# Side-chain swaps in an antibody Fv against UPF0225 protein HGA08_02735

The binder, an antibody Fv, covered a surface made mostly of β-strands on UPF0225 protein HGA08_02735 from Actinomycetes. Arginines and glutamates lay there among hydrophobic side chains. Every structure and binding effect described here was a computational prediction, not a measurement.

Target sequence: MTDSSPAHTAPHRPEDTDRCPCGSGEQFGRCCGPRLDGTSPAPTAEALMRSRYTAFAVGDSGYLLRSWHPRTRPSTLEPDPRQHWISLQIFGTEAGGLFDQSGVVEFRATYRFEGRRGVLAECSRFARVNGDWFYVDGDIET

Starting binder: VH: EVTLKESGPALVKPTQTLTLTCTFSGFSLSDDGMRVGWIRQPPGKALEWLANIDWKDDKYYNPSLKNRLTISKDTSKNQVVLTMTNMDPVDTATYYCARLTILAIIVWGQGTMVTVSS VL: DIQMTQSPSSLSASVGDRVTITCLASEDIGYDLAWYQQKPGKAPKLLIYAADILQSGVPSRFSGSGSGTDYTLTISSLQPEDFATYYCQQTYSSVTTFGGGTKVEIK

A model of the two together, with the target as the first chain:
Amino acid sequence: MTDSSPAHTAPHRPEDTDRCPCGSGEQFGRCCGPRLDGTSPAPTAEALMRSRYTAFAVGDSGYLLRSWHPRTRPSTLEPDPRQHWISLQIFGTEAGGLFDQSGVVEFRATYRFEGRRGVLAECSRFARVNGDWFYVDGDIET
Amino acid sequence: EVTLKESGPALVKPTQTLTLTCTFSGFSLSDDGMRVGWIRQPPGKALEWLANIDWKDDKYYNPSLKNRLTISKDTSKNQVVLTMTNMDPVDTATYYCARLTILAIIVWGQGTMVTVSS
Amino acid sequence: DIQMTQSPSSLSASVGDRVTITCLASEDIGYDLAWYQQKPGKAPKLLIYAADILQSGVPSRFSGSGSGTDYTLTISSLQPEDFATYYCQQTYSSVTTFGGGTKVEIK
């Protein structure tokens, strides 16, 4: 069976058996899916970063707000539908492991905006609140 | 405004060790994501990357020169230091320090010319 | 090491010409390529990063393209201030390397 899928113009939520948008090489249902649906919280800062990237890619603003540190969380988040995320690469981490209380993740994410390619390079900070990881803030590297 | 400035000797004899200091302002190497590196350029020739150091104190060296290079930082002084051992006349070049991101070299120092000659 | 091969090594052009410079990577580096301009006696200046994204303040006559192993810098209408040497750089590996340079001279 052959099928040619049409080009997408808006974020598309993956099937559990699709490769995860975060680029881990795992299936969505075994990677970011459980984070987004709340059945398995991210155990590390890197896992949270991957889940938040996936949430941006699929347009899950609820997860983005829930995973944002209360002290830095914006009151609203309206993802721009013209911004289509393409890929994520994790460059490294500082702390952010299973027993750490804070962590830093450096990454590069590529996107398309109104037909043009763009890149976000950021060094993001994460912290635990009551045992769960949250995004705090970050420094954009360009 | 981010600036970087190279300092060190203009003349070095063969076999001596070169020590260059980069003094910068407008950022700190204690800030997450910050990187400083060294690039050289022999007169009339191409750019050659030498070494990087980042905020985590991770260090990266050009493999062809790795046995001769050491990079270090003094975050309290906003300085990065490069040493290069066993200098040879072929190492005559302009040496630049620079601020980098994972995407590109975004700010360059003015460069300092180092001549290796008897 | 990832080798970066620039061509041509030099070219002569007139004001108003369209100039194209190429850079070939010895292996797939995706979009991880930057372009720099260097005028005599000066430090290089970033023009383009991530293969095709223009640095802030760089004139729109500069553009980059390519992915994988083949990359191009284009100057759509050469200006007097564009006579310089241009370098590509792969930023894919922590061991970063530059192309050999392309000198753009007045015809």

Numbering runs sequentially along each chain, following no antibody scheme. Binder residues are marked heavy or light. Each design was made from the best one so far, called the reference, and compared with it.

## Heavy lysine 56 to asparagine

Heavy Lys56, in CDR-H2, rested against target Glu94. The asparagine variant was predicted to lose affinity and was dropped. It had no reliable pose, so contacts could not explain the loss.

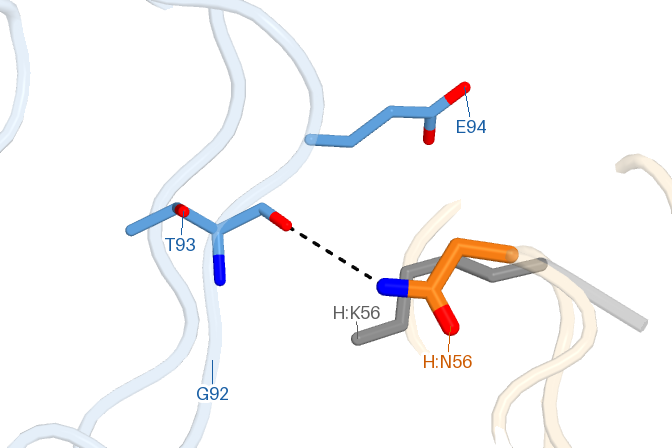
Heavy lysine 56 to asparagine near target Thr93 and Glu94, with the old side chain gray, the new one orange and target residues blue. Each close-up shows one of several predicted models, with close polar atoms joined by dashes; only those that persist from model to model count as bonds in the text.

## Heavy aspartate 32 to leucine

Heavy Asp32, in CDR-H1, touched target Val104 and Cys123 and formed a salt bridge with Arg125, while sitting near the like-charged Glu94. When leucine was introduced, predicted binding improved, and this design became the reference.

The leucine lay against target Val104, Cys123 and Arg125. Hydrophobic packing and relief from charge repulsion probably outweighed the lost salt bridge.

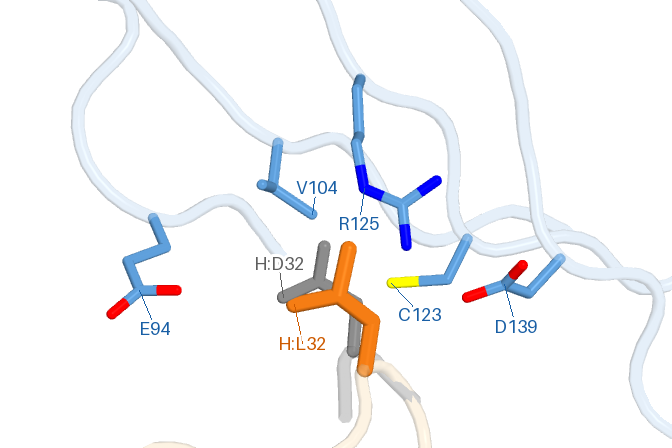
Heavy aspartate 32 to leucine among target Glu94, Val104, Cys123 and Arg125.

## Heavy lysine 56 to leucine

Heavy Lys56 still leaned on target Glu94. With leucine there, the modelling suggested, the binder might well bind far less avidly, so lysine stayed. No dependable pose emerged, but a branched hydrocarbon may be a poor neighbour for a carboxylate.

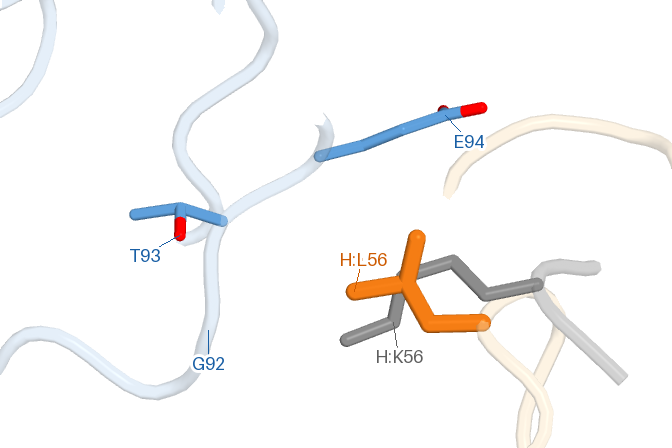
Heavy lysine 56 to leucine beside target Gly92, Thr93 and Glu94.

## Light alanine 51 to tryptophan

Light Ala51, in CDR-L2, only grazed target Arg117. Carrying tryptophan there, the binder was computed to bind far worse than the reference, and the swap was discarded. The complex could not be modelled with confidence; possibly the large ring crowded the loop.

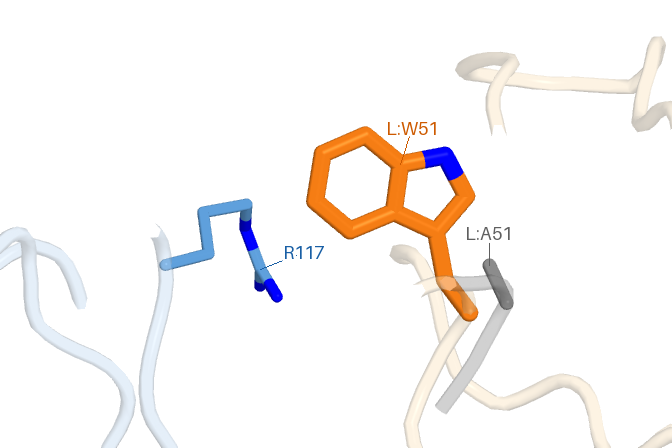
Light alanine 51 to tryptophan near target Arg117.

## Light alanine 51 to serine

The same light alanine, at the fringe of target Arg117, became serine. The predicted effect was that binding got neither stronger nor weaker, and the reference stood. Serine made no lasting target contact and was presumably small enough to fit.

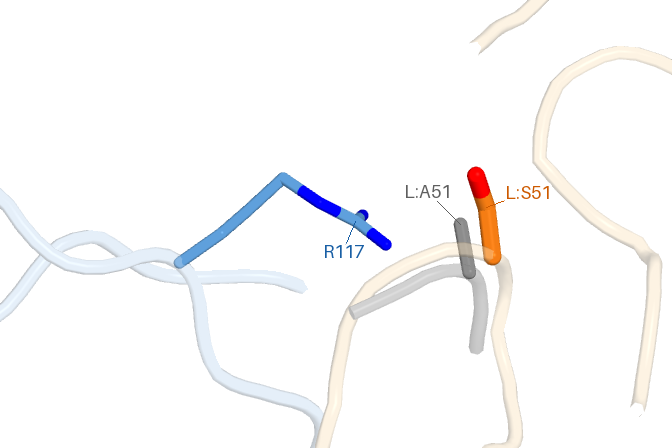
Light alanine 51 to serine near target Arg117.

## Heavy isoleucine 102 to leucine, light alanine 51 to isoleucine and light isoleucine 53 to leucine

Heavy Ile102, in CDR-H3, sat against target Phe91, Glu106 and Ala121. In CDR-L2, light Ala51 brushed target Arg117, and light Ile53 covered target Gly118 and Val119. The triple variant was expected to lose much affinity and was set aside.

Its pose was uncertain. Altered branching at two packing positions or extra bulk at light 51 could have been responsible, but no swap was isolated.

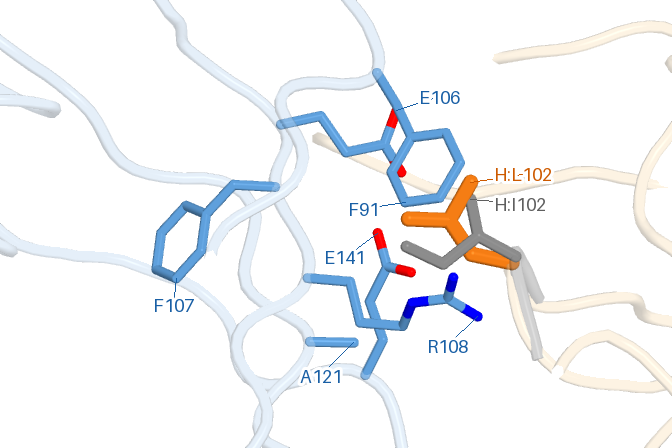
Heavy isoleucine 102 to leucine among target Phe91, Glu106, Arg108 and Ala121.

## Light tyrosine 31 to aspartate

Light Tyr31, in CDR-L1, lay against target Arg117. When aspartate replaced it, modelled binding weakened greatly, so tyrosine was kept. There was no trustworthy pose to inspect. The ring may have offered the arginine a broad surface that a short acid could not, despite its opposite charge.

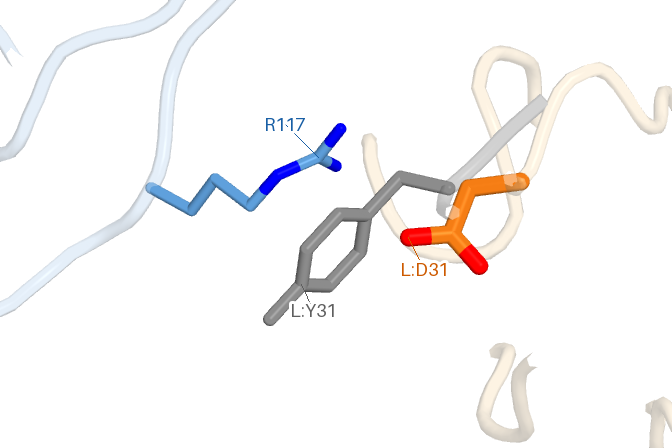
Light tyrosine 31 to aspartate beside target Arg117.

## Light alanine 50 to glutamate

Light Ala50, in CDR-L2, made a backbone hydrogen bond to target Arg117. With glutamate there, the binder was predicted to bind more avidly, and this became the reference.

The glutamate kept that bond, formed salt bridges with target Arg108 and Arg117, and touched Arg108 and Val119. Its reach and negative charge probably suited this basic patch.

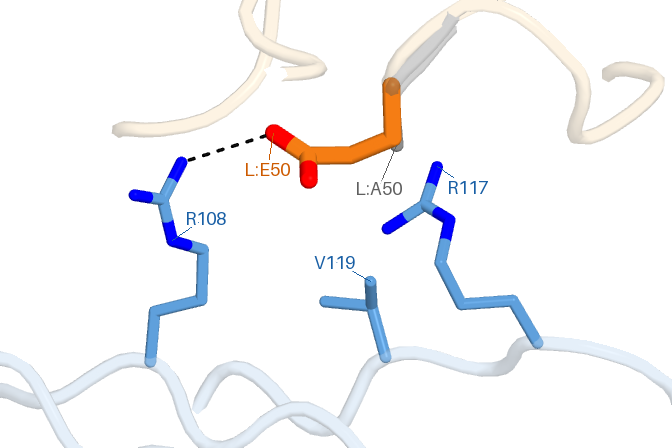
Light alanine 50 to glutamate with target Arg108, Arg117 and Val119.

## Heavy lysine 56 to glutamine, light tyrosine 31 to glutamate and light glutamate 50 to aspartate

Heavy Lys56 touched target Glu94, light Tyr31 met target Arg117, and light Glu50 bridged target Arg108 and Arg117. Carrying all three swaps, the binder was computed to bind far worse than the reference, and none was kept.

No pose was reliable, and the cause could not be singled out. Losing the light Tyr31 ring was one candidate, given the earlier aspartate result there.

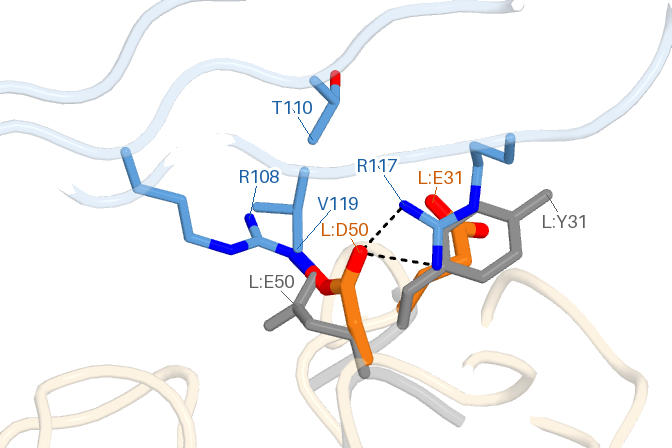
Light glutamate 50 to aspartate and light tyrosine 31 to glutamate near target Arg108, Thr110, Arg117 and Val119.

## Heavy alanine 104 to glycine, heavy isoleucine 106 to alanine and light serine 94 to histidine

Heavy Ala104 and Ile106, in CDR-H3, and light Ser94, in CDR-L3, had no persistent target contacts. The expected effect of the three swaps was that binding got stronger, and all entered the reference.

Light His94 lay against target Phe91 and hydrogen-bonded to its backbone, while the two new heavy residues still made no regular contact. Elsewhere, heavy Arg99 gained a salt bridge to target Glu141, heavy Ile102 a backbone hydrogen bond to target Arg108, and light Asp32 a hydrogen bond to target Gln89. Light Glu50 lost its packing against target Arg108 and its salt bridge to Arg117. The histidine, a resettled CDR-H3 or both may have helped.

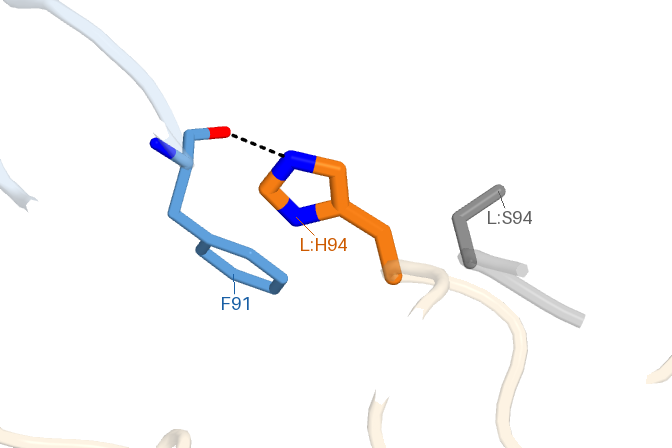
Light serine 94 to histidine by target Phe91, with the old binder laid onto the new pose.

## Heavy lysine 56 to asparagine, in the updated reference

Heavy Lys56 remained against target Glu94. The asparagine variant was predicted to keep about the affinity of the reference and was not adopted.

Asparagine also touched target Glu94. Target Glu141 traded its contacts with heavy Arg99 and Thr101 for ones with heavy Ile102, and heavy Trp55 lost its packing against target Glu106. Since this swap had been unfavourable earlier, its cost apparently depended on the surrounding interface.

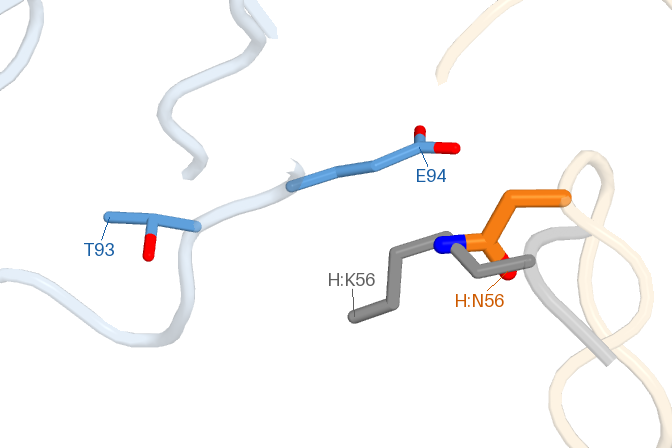
Heavy lysine 56 to asparagine beside target Thr93 and Glu94.

## Heavy leucine 100 to phenylalanine

Heavy Leu100, in CDR-H3, did not consistently touch the target. When phenylalanine was introduced, computed binding was essentially unchanged, and leucine stayed. The ring found no stable partner on the target either, which probably explained the indifference.

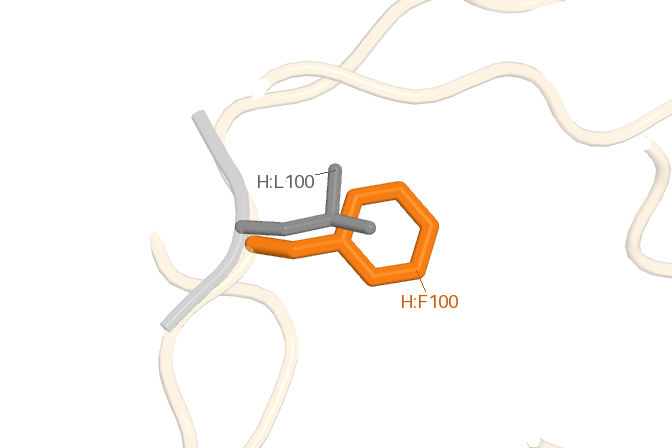
Heavy leucine 100 to phenylalanine, with no target residue close enough to draw.

## Heavy leucine 32 to aspartate, heavy arginine 35 to lysine and heavy threonine 101 to valine

In CDR-H1, heavy Leu32 covered target Val104, Cys123 and Arg125, while heavy Arg35 touched target Phe91 and formed a salt bridge with Glu106. Heavy Thr101, in CDR-H3, met target Glu141. With these swaps, the prediction indicated, the binder might well bind far less avidly, and the reference stood.

The variant had no secure pose. Restoring an acid near target Glu94 plausibly contributed, though the other two swaps were never tested alone.

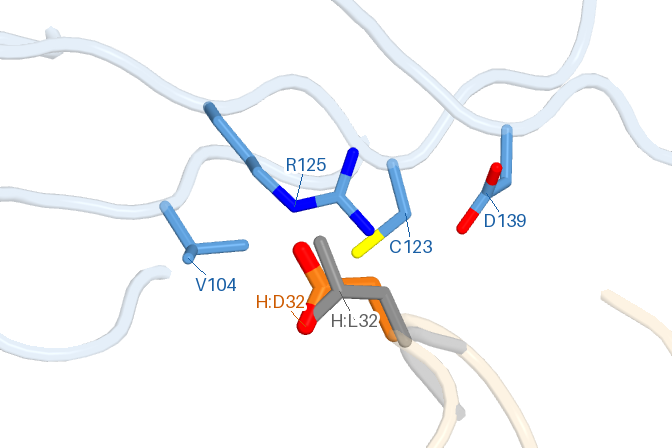
Heavy leucine 32 to aspartate near target Val104, Cys123 and Arg125, with the variant laid onto the earlier design's pose.

## Light tyrosine 49 to asparagine

Light Tyr49, a framework residue, rested on target Val119. Carrying asparagine, the binder was predicted to bind like the reference, which was retained.

Asparagine made no sustained target contact. The hydrogen bond from light Asp32 to target Gln89 and the salt bridge from light Glu50 to target Arg108 also disappeared. The contacts did not explain why these losses cost so little.

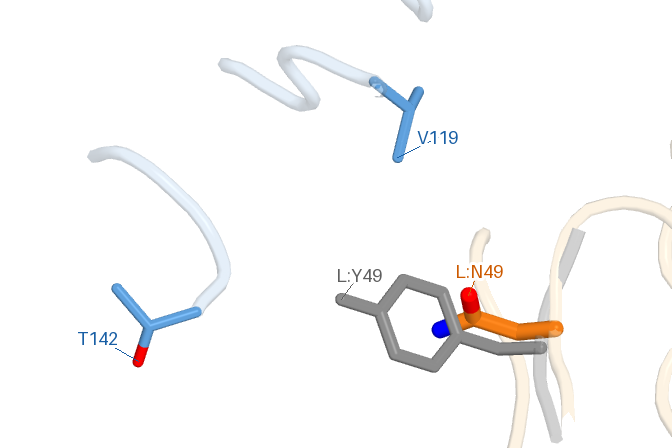
Light tyrosine 49 to asparagine near target Val119 and Thr142.

## The final design and what the predictions favoured

The best design combined heavy aspartate 32 to leucine, alanine 104 to glycine and isoleucine 106 to alanine with light alanine 50 to glutamate and serine 94 to histidine. It was predicted to bind far better than the start, with a confidently modelled interface.

Final binder: VH: EVTLKESGPALVKPTQTLTLTCTFSGFSLSDLGMRVGWIRQPPGKALEWLANIDWKDDKYYNPSLKNRLTISKDTSKNQVVLTMTNMDPVDTATYYCARLTILGIAVWGQGTMVTVSS VL: DIQMTQSPSSLSASVGDRVTITCLASEDIGYDLAWYQQKPGKAPKLLIYEADILQSGVPSRFSGSGSGTDYTLTISSLQPEDFATYYCQQTYSHVTTFGGGTKVEIK

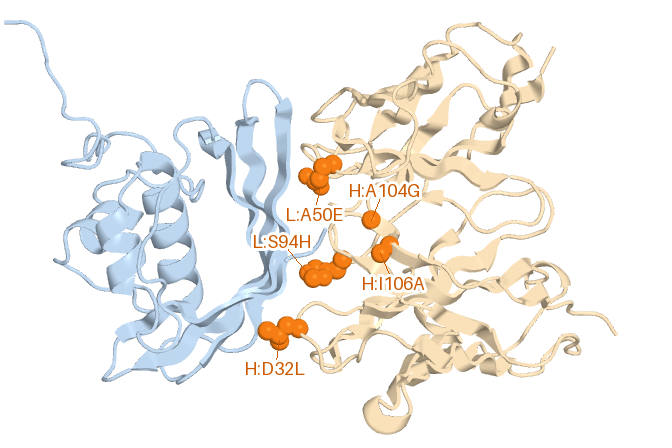
The whole final complex, with the target pale blue, the binder pale orange and side chains that differ from the start as orange spheres.

The predictions favoured a hydrophobic side chain at heavy 32, over target Val104 and Cys123, a long acid at light 50, near target Arg108 and Arg117, and an aromatic ring at light 31, against Arg117. Histidine at light 94, on target Phe91, was favoured together with smaller residues at heavy 104 and 106.

Retained residues carried much of the remaining interface. Heavy Trp55, Ile102 and Leu103 and light Ile53 supplied packing across the strands. Heavy Arg35 and Arg99 paired with target Glu106 and Glu141, and light Asp32 and Asp52 with target Arg108 and Arg117.

Lysine was the safest choice at heavy 56, and light 51 was best kept small. The predictions argued against aspartate at heavy 32 or light 31, leucine at heavy 56 and bulk at light 51.